Side-chain preferences of a minibinder against RsfS

The target is the ribosomal silencing factor RsfS, a bacterial protein that keeps the large and small ribosomal subunits from joining. The site is a patch of strands bordered by loops and a helical stretch, where hydrophobic side chains lie among charged ones. The binder is an 81-residue helical protein. All structures and binding effects described here are computed, and none is an experimental finding.

Target sequence: MSKLRYGIIILILTSSGDSKPLENIDIARRIADIASEKQASDIIVTDVRGLSSITDYQVVLSADNTRLARAILDEVTERLKKEGQRPLHSEGIGPDQEWLIVDYGPVMMHVFTPEKRALFDFDRLWPAAKTVLALQ

Starting binder sequence: MSELLEKIEEAIEELEDLLDDFEKRGGKSRALIIMVQVMDFVFAEFEQEAEDAEEEEKEEIKKKLKKLREFLEELFEKIER

In silico complex, binder last:
Amino acid sequence: MSKLRYGIIILILTSSGDSKPLENIDIARRIADIASEKQASDIIVTDVRGLSSITDYQVVLSADNTRLARAILDEVTERLKKEGQRPLHSEGIGPDQEWLIVDYGPVMMHVFTPEKRALFDFDRLWPAAKTVLALQ
Amino acid sequence: MSELLEKIEEAIEELEDLLDDFEKRGGKSRALIIMVQVMDFVFAEFEQEAEDAEEEEKEEIKKKLKKLREFLEELFEKIER
Repeated sequence: MSKLRYGIIILILTSSGDSKPLENIDIARRIADIASEKQASDIIVTDVRGLSSITDYQVVLSADNTRLARAILDEVTERLKKEGQRPLHSEGIGPDQEWLIVDYGPVMMHVFTPEKRALFDFDRLWPAAKTVLALQ
Repeated sequence: MSELLEKIEEAIEELEDLLDDFEKRGGKSRALIIMVQVMDFVFAEFEQEAEDAEEEEKEEIKKKLKKLREFLEELFEKIER
């Protein structure tokens, strides 16, 4: 009896005492919500745990042009910073910067123009991955 | 130029940019690893499409694919260090 109660108390305190920052999936959902507000399209959140050794969730979205892509990236990163989430790294790919990546660690954000998204067929990279969220 | 050749040229340009970024930063990034995985997948897709290409284009496609593979192998080596 006491061993069971002691174990329950430790579990409860550990969960509560760690402060409830966003779970990794909630970080991915926040990115999707902010991007949707900023006119991103075809937003997909994919669970790649067990399929990728690099990250847990991928957030992939389209922006009609590179100005919008940059605006989405800036808005997401600014709002997440205010919530205590800083990226480890961000970069743009290619001479026209039509693929932007933001690495949050357990979550990776990808902003594509539609042409680059189609070229890399990124949505099929992990065919066994579960789609967590899809917004048009 | 065929649609496949245009795609291969674009992929070569992206890999050239990736190699340049890697050298500037002097190290691996997790974004680089994902990008190399994407390009490896794309390369395999190009090889499949090349089997159905017109005969007069196959030699040029083969040449471009060899160049793309060389860039991809160079990136793999940098990641494994």

The binder's second helix initially runs from target I54 and D103, across W99 and I101, to F120, R124 and L125. Its first helix lies alongside, near target E91, I93, K116 and L119. Each design is compared with the parent, meaning the best design up to that point.

The R30W/I34T variant is predicted to be a worse binder than the parent. In the parent, R30 of the second helix forms a salt bridge with target D103 and hydrogen bonds to the backbone of I54 and G105, while I34 packs against target I54 and M108. Tryptophan cannot supply the charge, and threonine offers less hydrophobic surface. The variant has no reliable modelled pose, so its contacts are unknown.

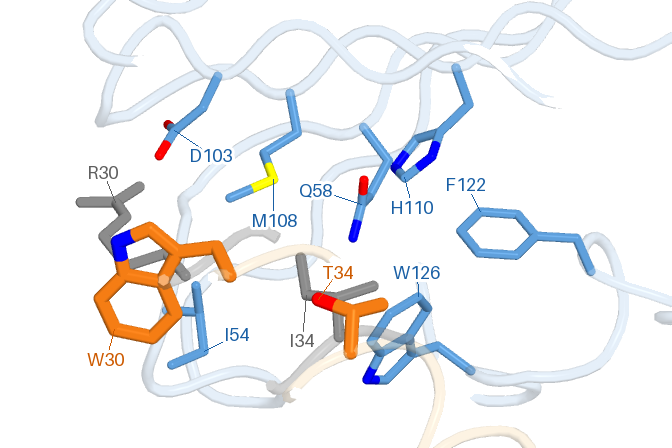
R30W/I34T laid onto the parent's pose near target I54, D103 and M108, with old side chains in gray, new ones in orange and target residues in blue. Each close-up shows one of several predicted models, with close polar atoms joined by dashes; the text follows the consensus of the predictions, so the two can differ.

In the modelled complex, E10K is an affinity-neutral change. Position 10, on the first helix, rests against target L119 as either glutamate or lysine. Both have aliphatic stems that can meet a leucine, which may explain why reversing the charge is tolerated.

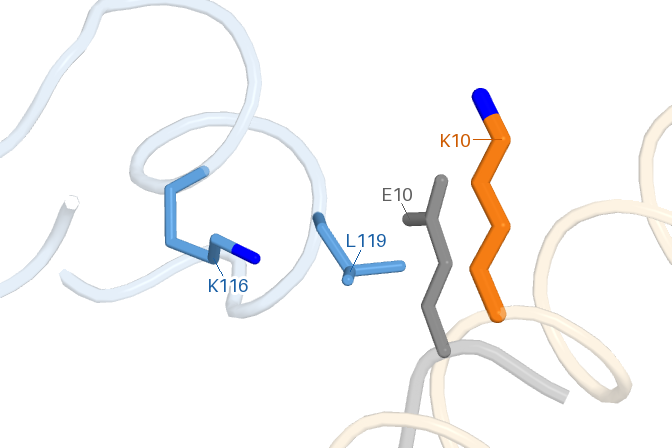
E10K with target K116 and L119.

The predicted consequence of I34T alone is preserved binding. The smaller, polar threonine only grazes target I54, Q58, M108 and H110, yet the looser packing has no evident cost in this parent. This points to R30W as the damaging mutation in the earlier pair, at least alongside threonine.

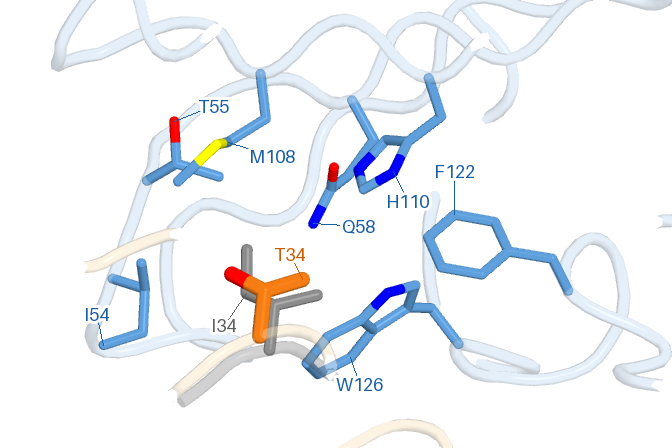
I34T with target I54, Q58, M108 and H110.

The M35V/V38L/E45D variant looks, by prediction, like a better binder than the parent. All three mutations lie on the second helix. V35 keeps methionine's contacts with target I93 and W99 but gives up I101. L38 meets the same target W99, F120, F122 and L125 as valine did, and D45 retains the salt bridge to target R124. Leucine may fill that hydrophobic cluster more fully, although no single mutation can be credited. This design becomes the parent.

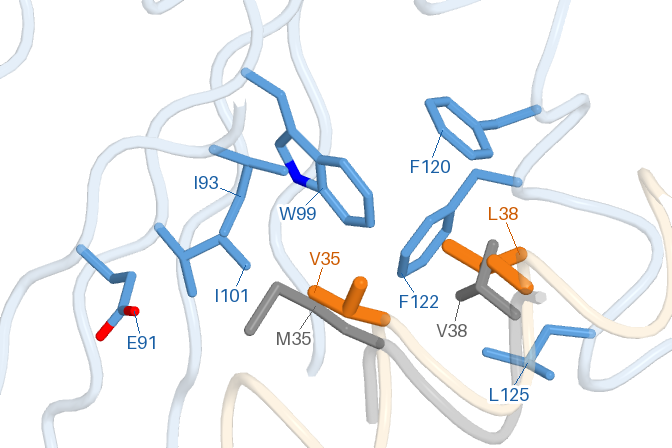
M35V and V38L with target I93, W99, I101, F120, F122 and L125.

For the binder in complex with the target, F41E is predicted to reduce affinity. F41, farther along the second helix, packs against target R124 and L125, whereas glutamate touches only L125 and forms no salt bridge with the arginine. A broad nonpolar face seems to suit this spot better than a complementary charge.

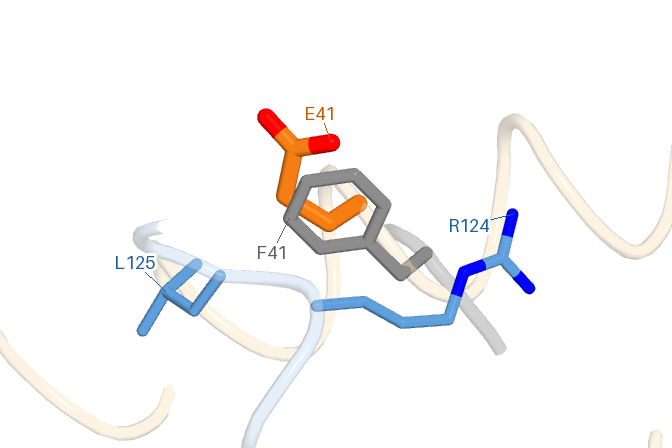
F41E with target R124 and L125.

The expected consequence of I34T/V35M/F41V is weakened binding. I34, which in this parent contacts target I54, M108, H110, F122 and W126, gives way to a threonine that packs only against M108. M35 regains target I101, but V41 loses R124. Thinner packing at positions 34 and 41 is a plausible cause, although the mutations are not separated.

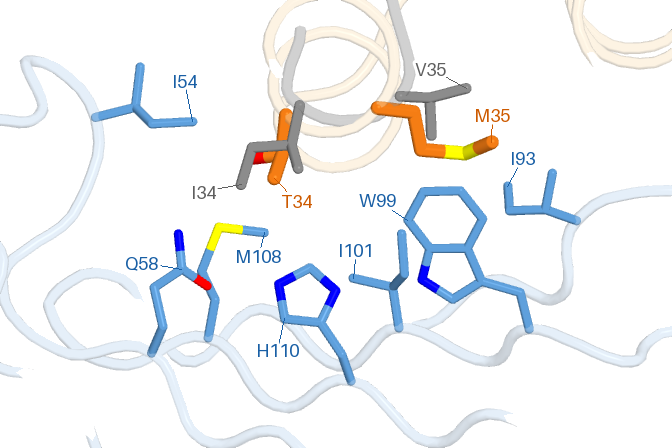
I34T and V35M with target I54, I93, W99, I101 and M108.

The R30E/F41Y variant is predicted to bind far worse than the parent. No dependable pose emerges. Glutamate would put a negative charge beside target D103 and cannot donate arginine's hydrogen bonds to the target backbone. Tyrosine keeps a ring at position 41, making R30E the likelier culprit on chemical grounds.

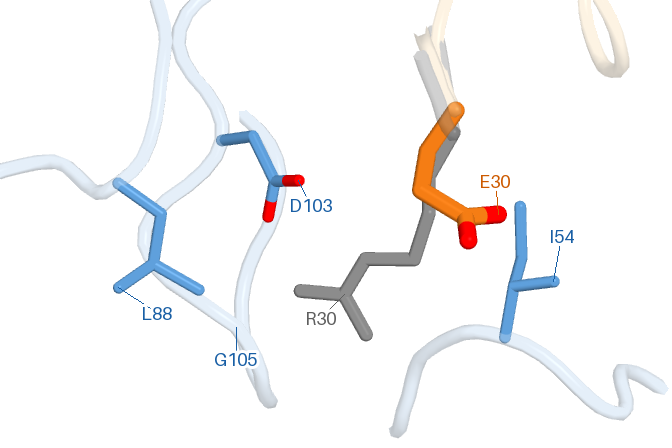
R30E laid onto the parent's pose near target I54, D103 and G105.

In the computed complex, D17Y/V35A is an affinity-reducing change. On the first helix, D17 only brushes target G94 and P95, while Y17 packs against I93 and G94. Alanine at position 35 keeps target W99 but loses I93, and binder V42 and F46 lose touch with target L119. The added aromatic contact may not make up for these losses.

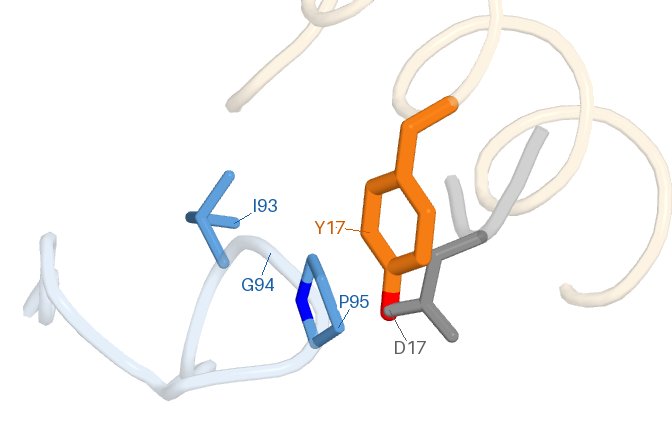
D17Y with target I93, G94 and P95.

The predicted consequence of M39Y is strengthened binding. Methionine at this second-helix position touches target F120, and tyrosine extends the contact to L119. The ring probably covers these hydrophobic side chains more completely. The gain belongs to this one mutation and comes despite the loss of a salt bridge between binder E10 and target K116. Y39 is carried into the new parent.

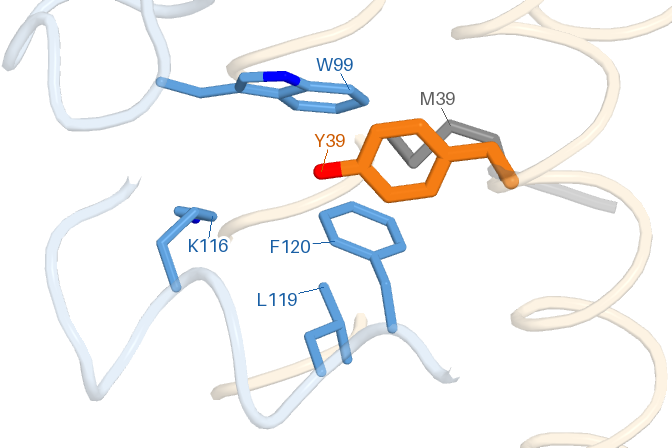
M39Y with target W99, K116, L119 and F120.

The E13L/S29A/R30L variant looks like a far worse binder than the parent in the prediction. In the parent, E13 rests on target P95, S29 in the loop between the helices hydrogen bonds to target E91, and R30 engages target D103 and G105. Nonpolar side chains cannot make those polar bonds, which may be why the variant cannot be placed with confidence.

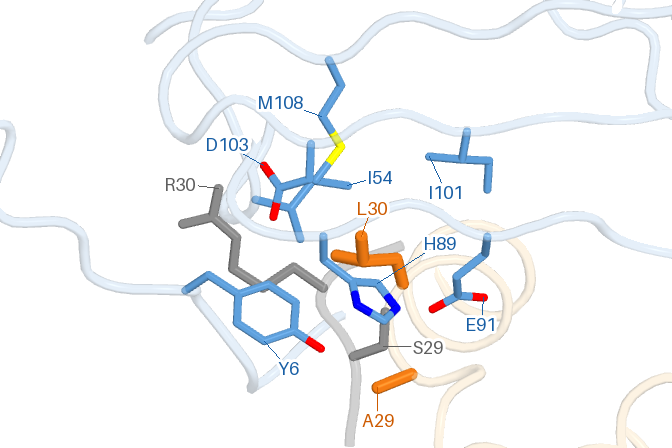
S29A and R30L with target I54, H89, E91 and D103.

R25K/L38F/Y39I is predicted to be a strongly affinity-reducing change. The parent's R25, on the first helix, pairs with target E91, L38 sits in the cluster around target W99, and Y39 covers target L119 and F120. Lysine preserves the charge, but phenylalanine could crowd the cluster and isoleucine lacks the reach of tyrosine. With no trustworthy pose, these explanations remain conjectural.

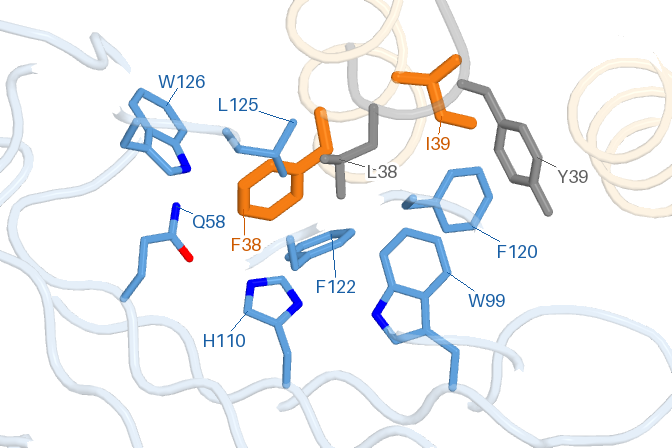
L38F and Y39I with target W99, F120, F122 and L125.

The computed consequence of A31V/V42A is greatly strengthened binding. Early in the second helix, A31 touches only target I101, whereas valine also reaches H89 and E91. A42 keeps target F120 but releases L119. Elsewhere, binder K7 meets target L119, E10 regains its salt bridge to K116, and R25 loses its bridge to E91. Adding bulk at one point and trimming it at another may seat the helix better. Neither mutation is tested alone, and both pass to the new parent.

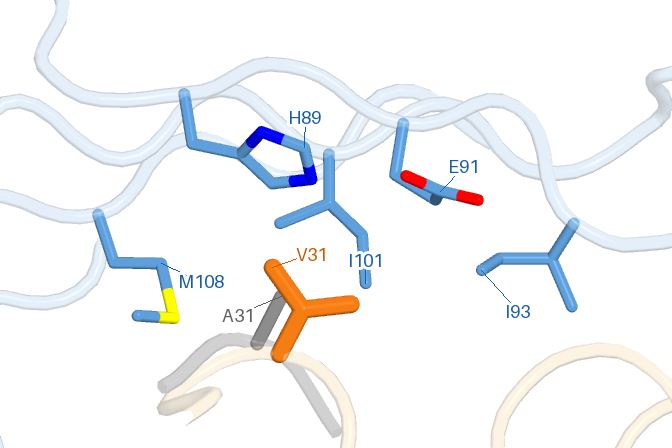
A31V with target H89, E91 and I101.

The Q48E variant is predicted to be neither a better nor a worse binder than the parent. Position 48 lies on the second helix beyond the interface, and neither side chain makes a lasting contact with the target. A new hydrogen bond between binder R25 and target H89 brings no evident benefit.

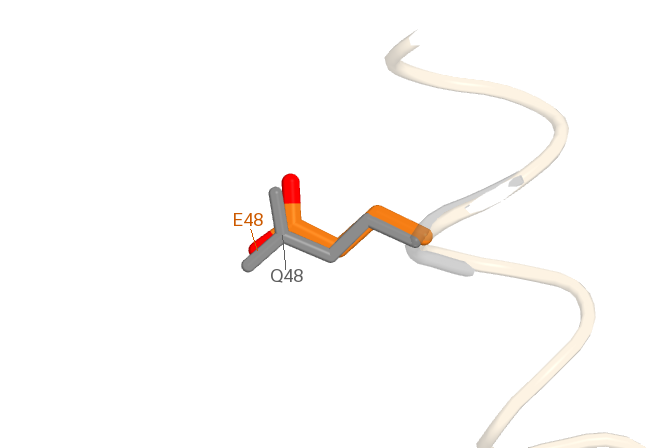
Q48E, with no target residue close enough to be drawn.

In the modelled complex, L18I/I34M/L38P reduces affinity sharply. I18, on the first helix, keeps target I93 but loses E91. M34 retains isoleucine's partners and adds target Q58, while P38 touches the same cluster as leucine. These contacts hardly explain so large a loss. Proline lacks the backbone amide hydrogen that a helix needs, so strain in the second helix is a reasonable suspicion.

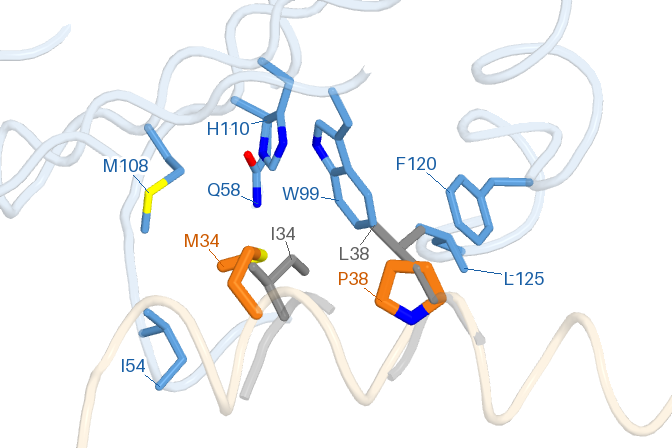
I34M and L38P with target I54, W99, M108, F120 and L125.

The expected consequence of R30E/F41Y/D45F is weakened binding. E30 still touches target I54 but loses the backbone hydrogen bond and the salt bridge to D103. Y41 keeps target R124 while losing L125, and F45 makes no persistent contact where aspartate paired with R124. The loss of charge pairs at both ends of the helix's contact surface probably contributes, although a pose survives with R30E this time.

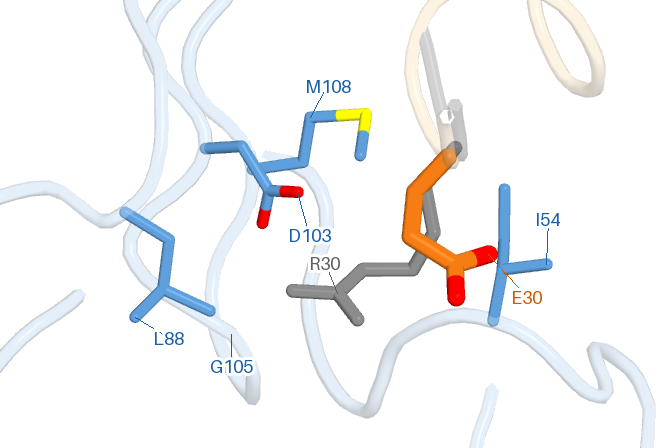
R30E with target I54, D103 and G105.

The R30L/I34H/V35Y variant is predicted to be a far worse binder than the parent. Leucine removes the charge facing target D103, histidine brings a polar ring to target I54 and M108, and tyrosine adds considerable bulk beside target W99. Any of these could upset the fit, and no reliable pose is available to distinguish them.

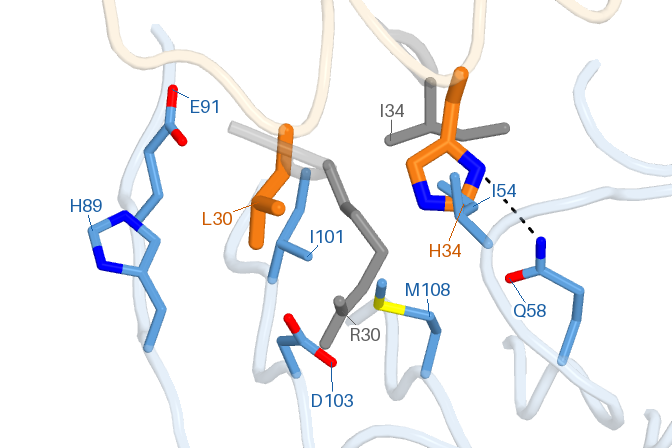
R30L and I34H with target I54, I101, D103 and M108.

For the modelled complex, I34T/V35M is an affinity-reducing change. T34 makes only faint contact with target I54, M108 and H110 and loses W126. M35 adds target I93 to its contact with W99, while binder L18 loses I93. Since I34T was neutral in the starting design, the cost may come from methionine, or from threonine mattering more in this altered interface.

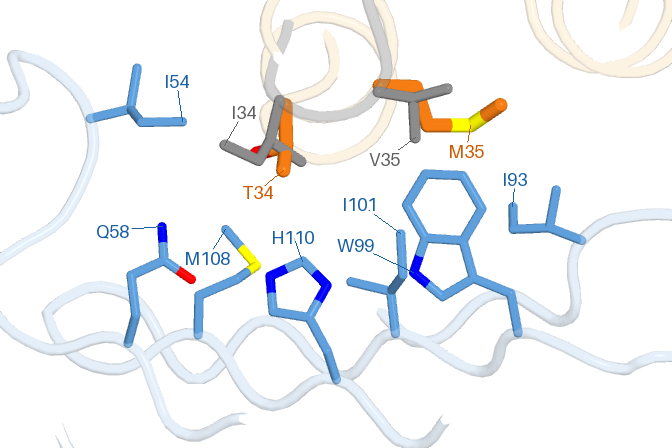
I34T and V35M with target I54, I93, W99, M108 and H110.

The best design overall is therefore the one that introduced A31V/V42A. It carries A31V/M35V/V38L/M39Y/V42A/E45D relative to the start, is predicted to bind far better, and has a confidently modelled interface.

Final binder sequence: MSELLEKIEEAIEELEDLLDDFEKRGGKSRVLIIVVQLYDFAFADFEQEAEDAEEEEKEEIKKKLKKLREFLEELFEKIER

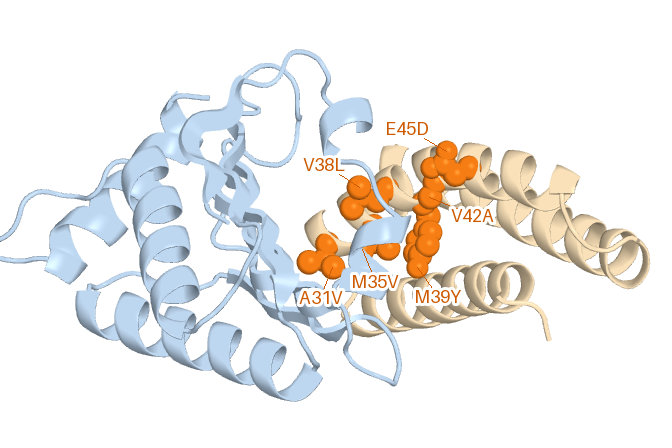
The final complex, with the target in pale blue, the binder in pale orange and side chains that differ from the start as orange spheres.

Against RsfS, the predictions favor a second helix with a hydrophobic middle flanked by charge pairs. Arginine is preferred at binder position 30, facing target D103 and the I54 backbone, and every design that replaces it fares worse, though always with other mutations. An acid at position 45 pairs with target R124. Between them, the favored combination is V31 against target H89, E91 and I101, I34 against I54 and M108, V35 against W99, L38 among W99, F120, F122 and L125, and a small A42 beside F120. Single mutations give the clearest support to two aromatic residues: F41 on target R124 and L125, and Y39, which in the final model packs against target W99 and F120 and hydrogen bonds to K116.

The predictions tolerate the charge changes tried at binder positions 10 and 48. They argue against glutamate at position 41 and, less directly because the mutations come in groups, against phenylalanine or proline at 38 and polar side chains at 34 once the surrounding packing has improved.